Designing a nanobody against a Frankia response regulator

The surface this nanobody covers is one face of a helix and a neighbouring loop, largely hydrophobic with a few charged side chains. It belongs to a Frankia response regulator with a CheY-like receiver domain and a winged-helix DNA-binding domain. None of these binders has been made or tested, so structures and outcomes alike are predictions.

Target sequence: MLVVDDNEMLRALLGRILCAEGFRVSVAGSVEEALRLDAAAHDVLLIDLRLGGRSGADLIDELRRIDPAVTARCLVLTGAPGLDPVPAGLPVVTKPFTADELVAAVRGVLPADRGHGADRG

Starting nanobody: AVQLQASGGGFVQPGGSLRLSCAASGFTFSTYNMGWFRQAPGKEREFVSAIVSILDFIYYADSVKGRFTISRDNSKNTVYLQMNSLRAEDTATYYCAAAAYLGSNDPEYYDYWGQGTQVTVSS

A model of the two together, with the target as the first chain:
């Protein structure tokens, strides 16, 4: 998975938490760095709306041009509650959040069942 | 009642050292993230350092990185800030703070605040 956030402290912390949860985590501090890491190829994308001089929404728009299905794998972080427009139809985690809230949100973007059997129903 | 009591401030010459302590009570210390902030007269409160309860994660503001060391002792419900190579610009009231949320450098994310301890660095 890829984490995109320009806040160095939060980016490092999220990487540590998600790695401990069993994810293979790459981190990027900008739209440009995310694209260099082949962001559209990752199975989960955690994207902050504020990325310095660019918006996380711009990154999502660029990735949608590369792979229109990428939005099904995106989770948005926002630290400016009520001010920033959130891309429609994407799951959102509002800062501040707990580690449990973050992990639950990331798992909610993944397929719910990785087991062998049929699901209920 | 939640209390955070910061101590260990004082007057020191440039290049000197101080160790701040923050004793906590009234909450489950080991599950909270602890931070240090400082405020100089006429300035906004600024982030100094945090120690997050998960995975022993530690983070420093760039202005103090390499000079300050944060640590915690859960058996004493105490967080520490070792300040070395002190400079005049480190002069401020130092506040400890506690948060249930992931460690952030934004003071609005902290639930509890100490009264502060004064650090003065002058020749």
């Amino acid at each position: 998975m890829l984490v995109v956030d320009d806040n160095e402290m939060l980016r490092a912390l999220l990487g540590r938490i998600l790695c401990a949860e069993g994810f293979r985590v790459s981190v990027a501090g900008s739209v440009e760095e995310a694209l260099r890491l082949d962001a559209a190829a990752h199975d989960v994308l955690l994207i902050d709306l504020r990325l310095g001089g660019r918006s996380g929404a711009d990154l999502i728009d660029e990735l949608r041009r590369i792979d229109p299905a990428v939005t099904a794998r995106c989770l948005v972080l926002t630290g400016a509650p009520g001010l920033d427009p959130v891309p429609a139809g994407l799951p959102v985690v509002t800062k501040p959040f707990t580690a449990d809230e973050l992990v639950a949100a990331v798992r909610g973007v993944l397929p719910a069942d990785r087991g062998h059997g049929a699901d209920r129903g | 009642a939640v209390q955070l009591q910061a101590s260990g401030g004082g007057f020191v010459q440039p290049g000197g050292s101080l160790r701040l302590s923050c004793a906590a009570s009234g909450f489950t210390f080991s599950t909270y993230n602890m931070g240090w902030f400082r405020q100089a007269p006429g300035k906004e409160r600024e982030f100094v350092s945090a120690i997050v309860s998960i995975l022993d994660f530690i983070y420093y503001a760039d202005s103090v990185k390499g000079r300050f060391t944060i640590s915690r002792d859960n058996s004493k419900n105490t967080v520490y800030l070792q300040m070395n190579s002190l400079r005049a610009e480190d002069t401020a009231t130092y506040y400890c703070a506690a948060a249930a949320y992931l460690g952030s450098n934004d003071p609005e994310y902290y639930d509890y605040w100490g009264q502060g301890t004064q650090v003065t660095v002058s020749s």

Numbering runs sequentially along each chain, without an antibody scheme. In the binder's CDR2 loop, Val52, Ile54, Leu55, Phe57 and Tyr59 cover the target helix from Glu8 to Ala20. In CDR3, Tyr101, Leu102 and Tyr109 meet the target stretch from Lys95 to Ala99. Each design is built on the best design so far and compared with it.

What do L102I and N105M do in CDR3?

Result: The design ranks worse than the start, with no reliable placement on the target. Binder Leu102 had bridged target Leu13, Ile17 and Phe97 through Ala99, while Asn105 touched target Met9. Isoleucine branches nearer the backbone and may disturb Leu102's backbone hydrogen bond to target Phe97, though either change could be responsible.

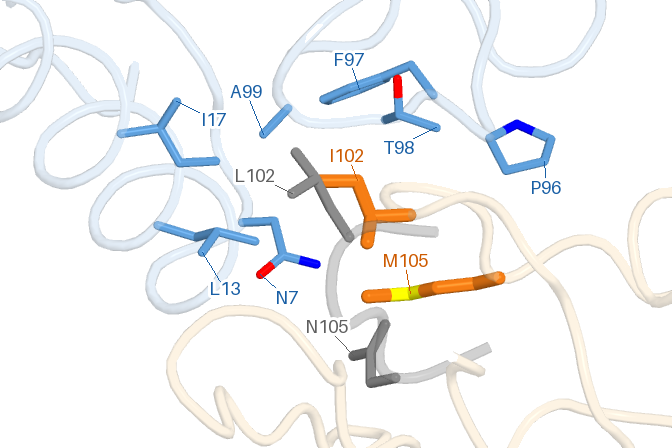
L102I and N105M, with old side chains in gray, new ones in orange and target residues, including Asn7, Leu13 and Phe97, in blue. These views use one predicted model apiece and draw its polar contacts as dashes; a bond that most other predictions lack is treated as absent in the text.

How do Y59N and Y109W fare?

Result: They come out behind in the prediction, leaving the binding position uncertain. Binder Tyr59 had hydrogen-bonded to target Glu8 and touched Met9, while Tyr109 lay against target Lys95 and Pro96. Asparagine may be too short for the first role, or tryptophan too bulky for the second.

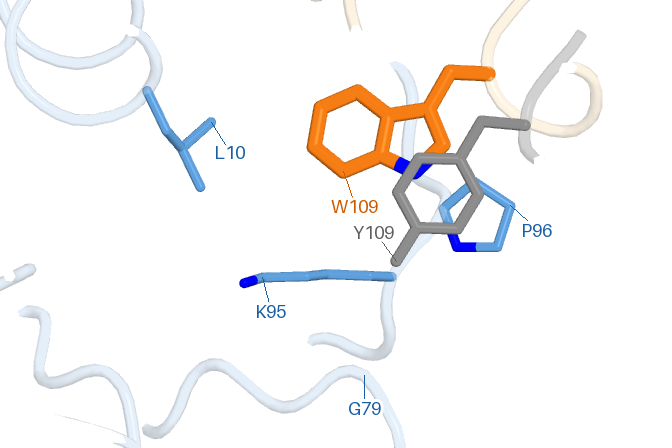
Y109W beside target Gly79, Lys95 and Pro96.

What about L55F in CDR2 with A100K in CDR3?

Result: This is expected to be a weaker binder, and it has no dependable docked structure. Binder Leu55 had rested on target Arg16, Ile17 and Ala20, whereas Ala100 only grazed target Thr98. Both replacements are larger, so crowding is possible.

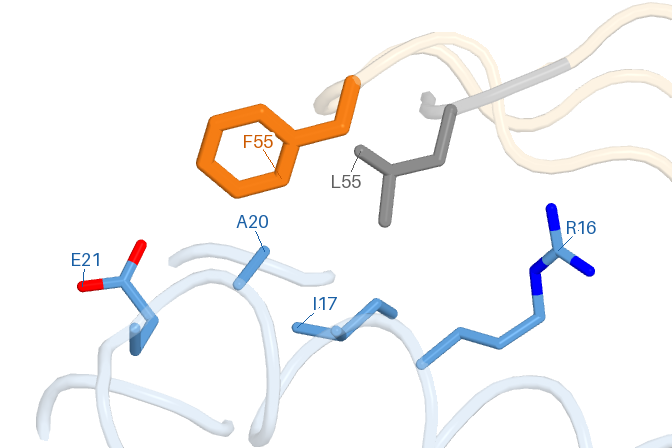
L55F near target Arg16, Ile17 and Ala20.

What happens with V52F in CDR2 and S104G in CDR3?

Result: The design ranks far better, and both changes are carried forward. Binder Val52 touched only target Leu13, but Phe52 also reaches Met9, plausibly filling hydrophobic space against the helix. Gly104, like the serine, makes little contact. Binder Leu55 loses target Ala20, and Leu102 loses target Ile17 and Thr98. The new ring is a tempting explanation, but its effect is not isolated.

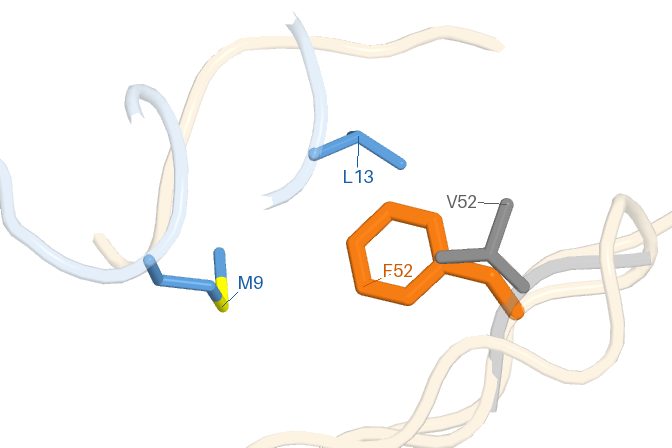
V52F with target Met9 and Leu13.

How does Y101E affect CDR3?

Result: It comes out ahead in the prediction and joins the best design so far. The glutamate lies against target Pro96, Phe97 and Thr98, just as tyrosine did. It also sits near the target's own Glu101, where like charges should repel, so the contacts do not explain the gain.

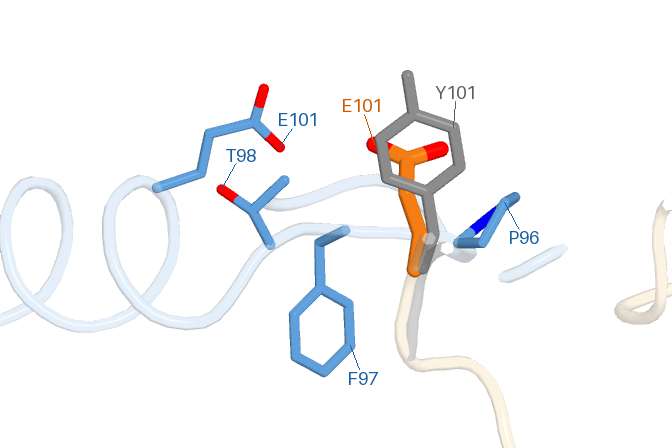
Y101E beside target Pro96, Phe97, Thr98 and Glu101.

What does F57I do in CDR2?

Result: The design is expected to be a much weaker binder. Isoleucine keeps the ring's contacts with target Leu13 and Arg16 but misses Ala12. Nearby, binder Leu55 loses its backbone hydrogen bond to target Arg16 and its contact with Ile17, suggesting that the broad ring helps seat this loop.

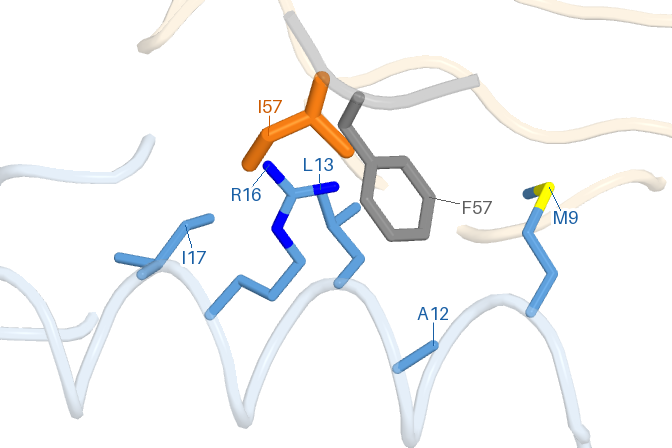
F57I against target Ala12, Leu13 and Arg16.

What follows from the aromatic pair E101W and L102Y?

Result: The design ranks far worse and cannot be placed with confidence. Binder Glu101 had lain along the target loop, and Leu102 among target Leu13, Phe97 and Ala99. Large rings may not fit one or both sites.

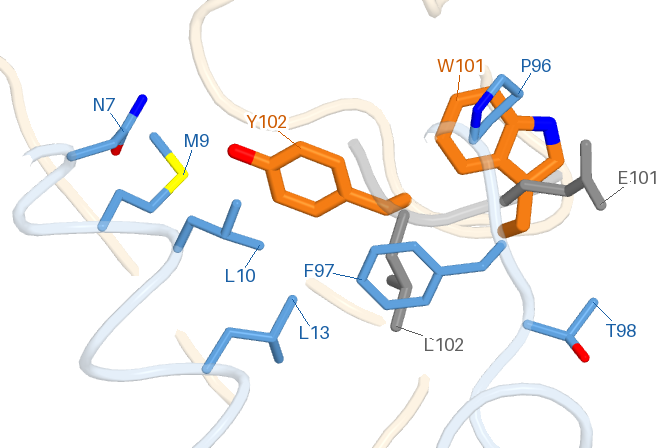
E101W and L102Y near target Leu13, Pro96 and Phe97.

How does L55D, an acid beside target Arg16, fare?

Result: It comes out far behind in the prediction. Aspartate forms a salt bridge with target Arg16, but gives up leucine's backbone hydrogen bond to that residue and its packing against Arg16 and Ile17. A charge pair competing with water probably cannot repay those losses.

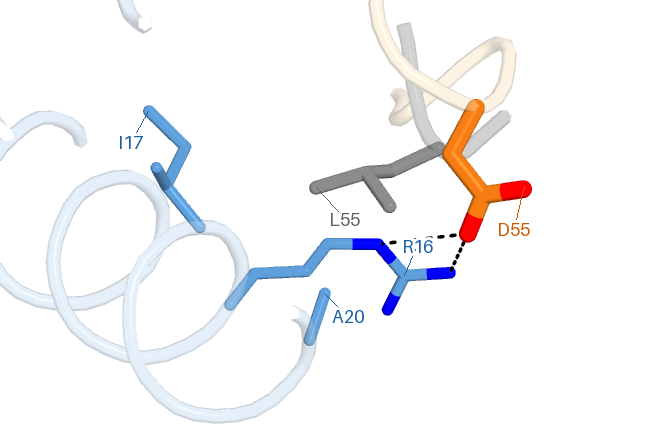
L55D beside target Arg16, Ile17 and Ala20.

What if F52V is combined with Y109N?

Result: A much weaker binder is expected, with no clear bound arrangement. Both changes shrink binder side chains, probably costing Phe52's reach to target Met9 and Tyr109's cover of target Lys95 and Pro96.

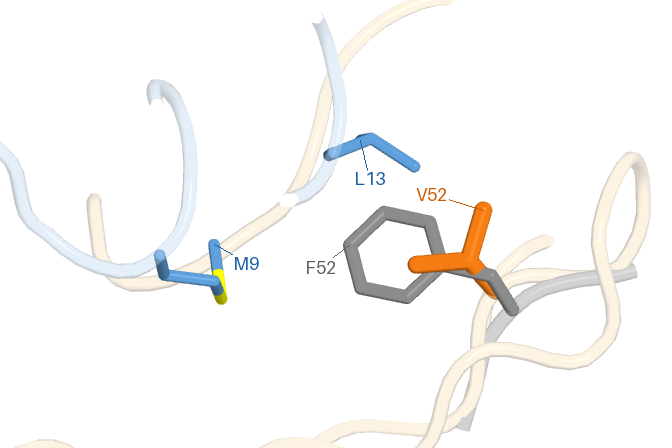
F52V laid onto the earlier design's pose, with target Met9 and Leu13.

What do L55E and L102F do together?

Result: They rank far worse. Binder Glu55 trades leucine's packing and backbone hydrogen bond for a salt bridge to target Arg16. Binder Phe102 keeps the old contacts and adds target Ile17 and Thr98. The resemblance to L55D points toward position 55, although the ring may also contribute.

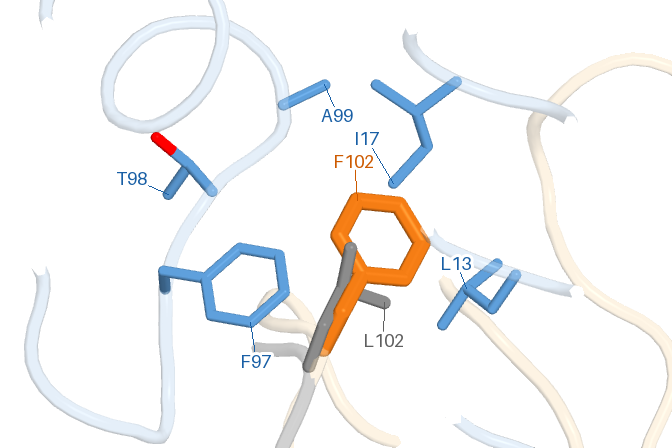
L102F among target Leu13, Ile17, Phe97, Thr98 and Ala99.

How about G103D and Y109G in CDR3?

Result: The pair falls far behind in the prediction. Binder Asp103 presses on target Pro96, which glycine only brushed, and Leu55 regains target Ala20. However, Gly109 cannot replace the tyrosine's contacts with target Lys95 and Pro96. The missing ring, the added acid or both could be costly.

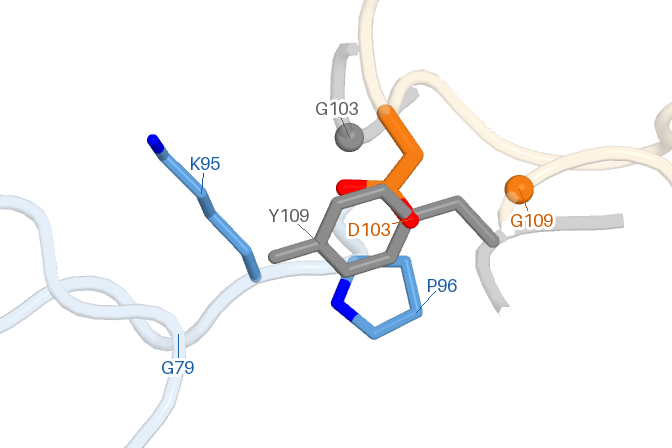
G103D and Y109G near target Gly79, Lys95 and Pro96.

What comes of adding positive charge with E101R and L102R?

Result: The design ranks far worse, and its position on the target is unresolved. Binder Arg101 could in principle attract target Glu101, but Arg102 puts a charge where leucine met hydrophobic target Leu13 and Phe97, a likely mismatch.

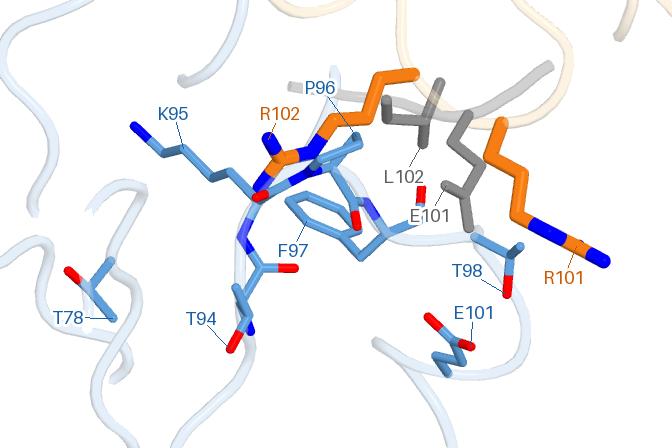
E101R and L102R laid onto the earlier design's pose, near target Lys95, Phe97 and Glu101.

What does G103N do alone?

Result: It is expected to give a weaker binder. Asparagine meets target Pro96 more closely than glycine did, and binder Phe57 gains target Met9, but binder Glu101 loses target Phe97 and Thr98. A side chain at 103 may shift how CDR3 lies.

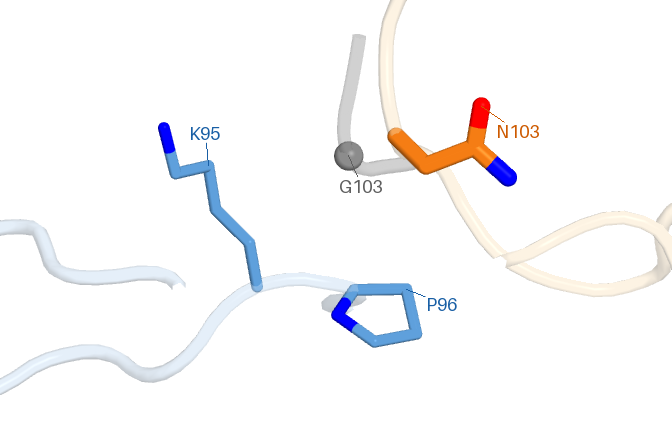
G103N beside target Lys95 and Pro96.

What is the effect of E101D, a shorter acid?

Result: The design comes out far behind in the prediction, with no trustworthy bound structure. Binder Glu101 had reached target Pro96, Phe97 and Thr98. Since the charge is unchanged, the cause may be its closeness to the backbone or aspartate's different conformational preferences.

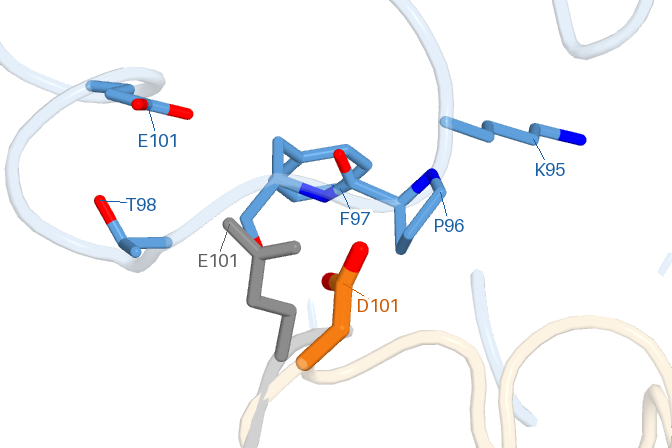
E101D laid onto the earlier design's pose, with target Pro96, Phe97, Thr98 and Glu101.

How do F52M and Y109L fare?

Result: They rank far worse, again without a settled placement. Both replacements are hydrophobic, so flat aromatic shape may matter, whether for binder Phe52 on target Met9 and Leu13 or for Tyr109 on target Lys95 and Pro96.

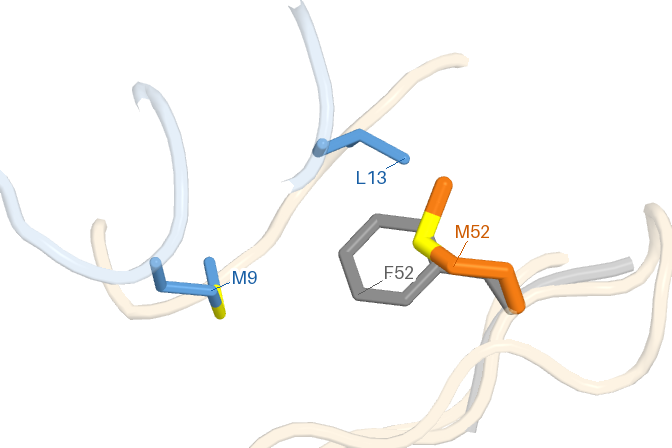
F52M laid onto the earlier design's pose, with target Met9 and Leu13.

What happens with E101G and G104S?

Result: The design ranks better and becomes the best design so far. Binder Gly101 only skims target Pro96 and Phe97, giving up packing but removing the like charge near target Glu101. The restored Ser104 rests against target Asn7, which glycine hardly reached. Either effect could account for the gain.

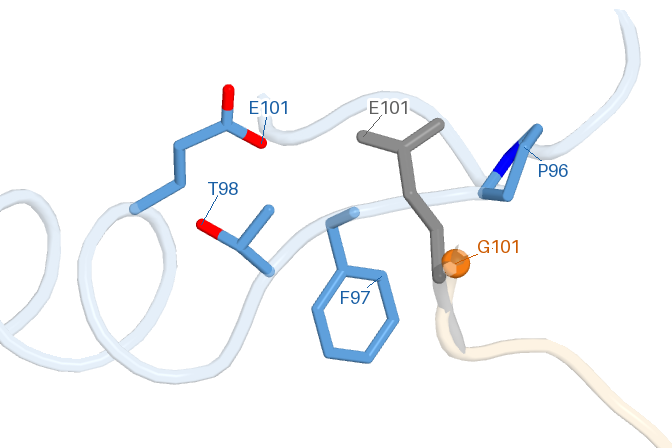
E101G beside target Pro96, Phe97, Thr98 and Glu101.

What about A50L in CDR2 with G101N?

Result: This is expected to be a much weaker binder. Binder Asn101 makes fuller contact with target Pro96 and Phe97, and Leu102 regains target Ile17, while Leu50, like alanine, scarcely meets target Met9. Yet binder Phe52, Ile54 and Ser104 lose target Met9, Ile17 and Asn7 respectively, suggesting that the added bulk displaces neighbours.

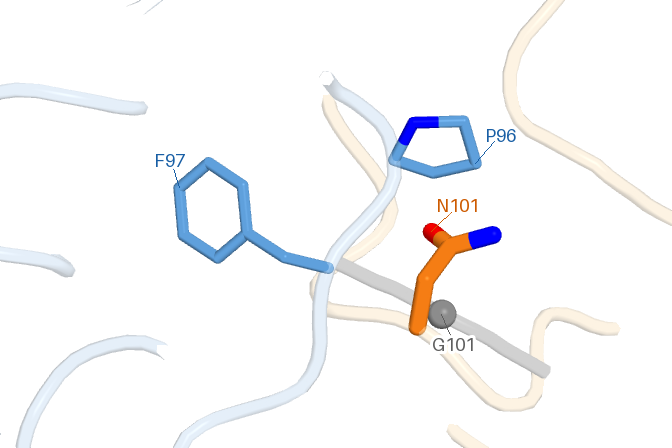
G101N with target Pro96 and Phe97.

The best design overall is the one produced by E101G and G104S. It ranks far better than the start and has a confidently predicted interface. Because position 104 returns to serine, its only net changes are V52F and Y101G.

Final nanobody: AVQLQASGGGFVQPGGSLRLSCAASGFTFSTYNMGWFRQAPGKEREFVSAIFSILDFIYYADSVKGRFTISRDNSKNTVYLQMNSLRAEDTATYYCAAAAGLGSNDPEYYDYWGQGTQVTVSS

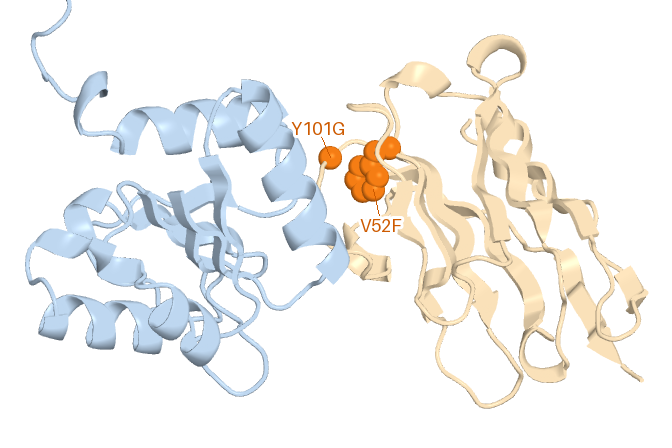
The whole final complex, with the target in pale blue, the binder in pale orange and the changes V52F and Y101G as orange spheres.

On the target helix, the predictions favor broad hydrophobic cover. Binder Phe52 spans target Met9 and Leu13, framework Phe47 also meets Met9, and Ile54 covers target Ile17. The best support from single changes is for an aromatic ring at binder position 57 and leucine at 55, whose backbone bonds to target Arg16. Binder Tyr59 and Asn105 add hydrogen bonds to target Glu8 and Asn7 respectively.

Along the target loop, they favor leucine at binder position 102, paired backbone to backbone with target Phe97, and tyrosine at 109 over target Lys95 and Pro96, though neither is varied alone. Glycine is preferred at binder position 103. Position 101 follows no simple rule, but it needs no side chain when serine occupies 104.

The predictions argue against trading Leu55 for a salt bridge, placing aspartate at 101, removing the rings at 52, 57 or 109, or loading 101 and 102 with large or positive side chains. An added contact is worth judging by what its neighbours lose.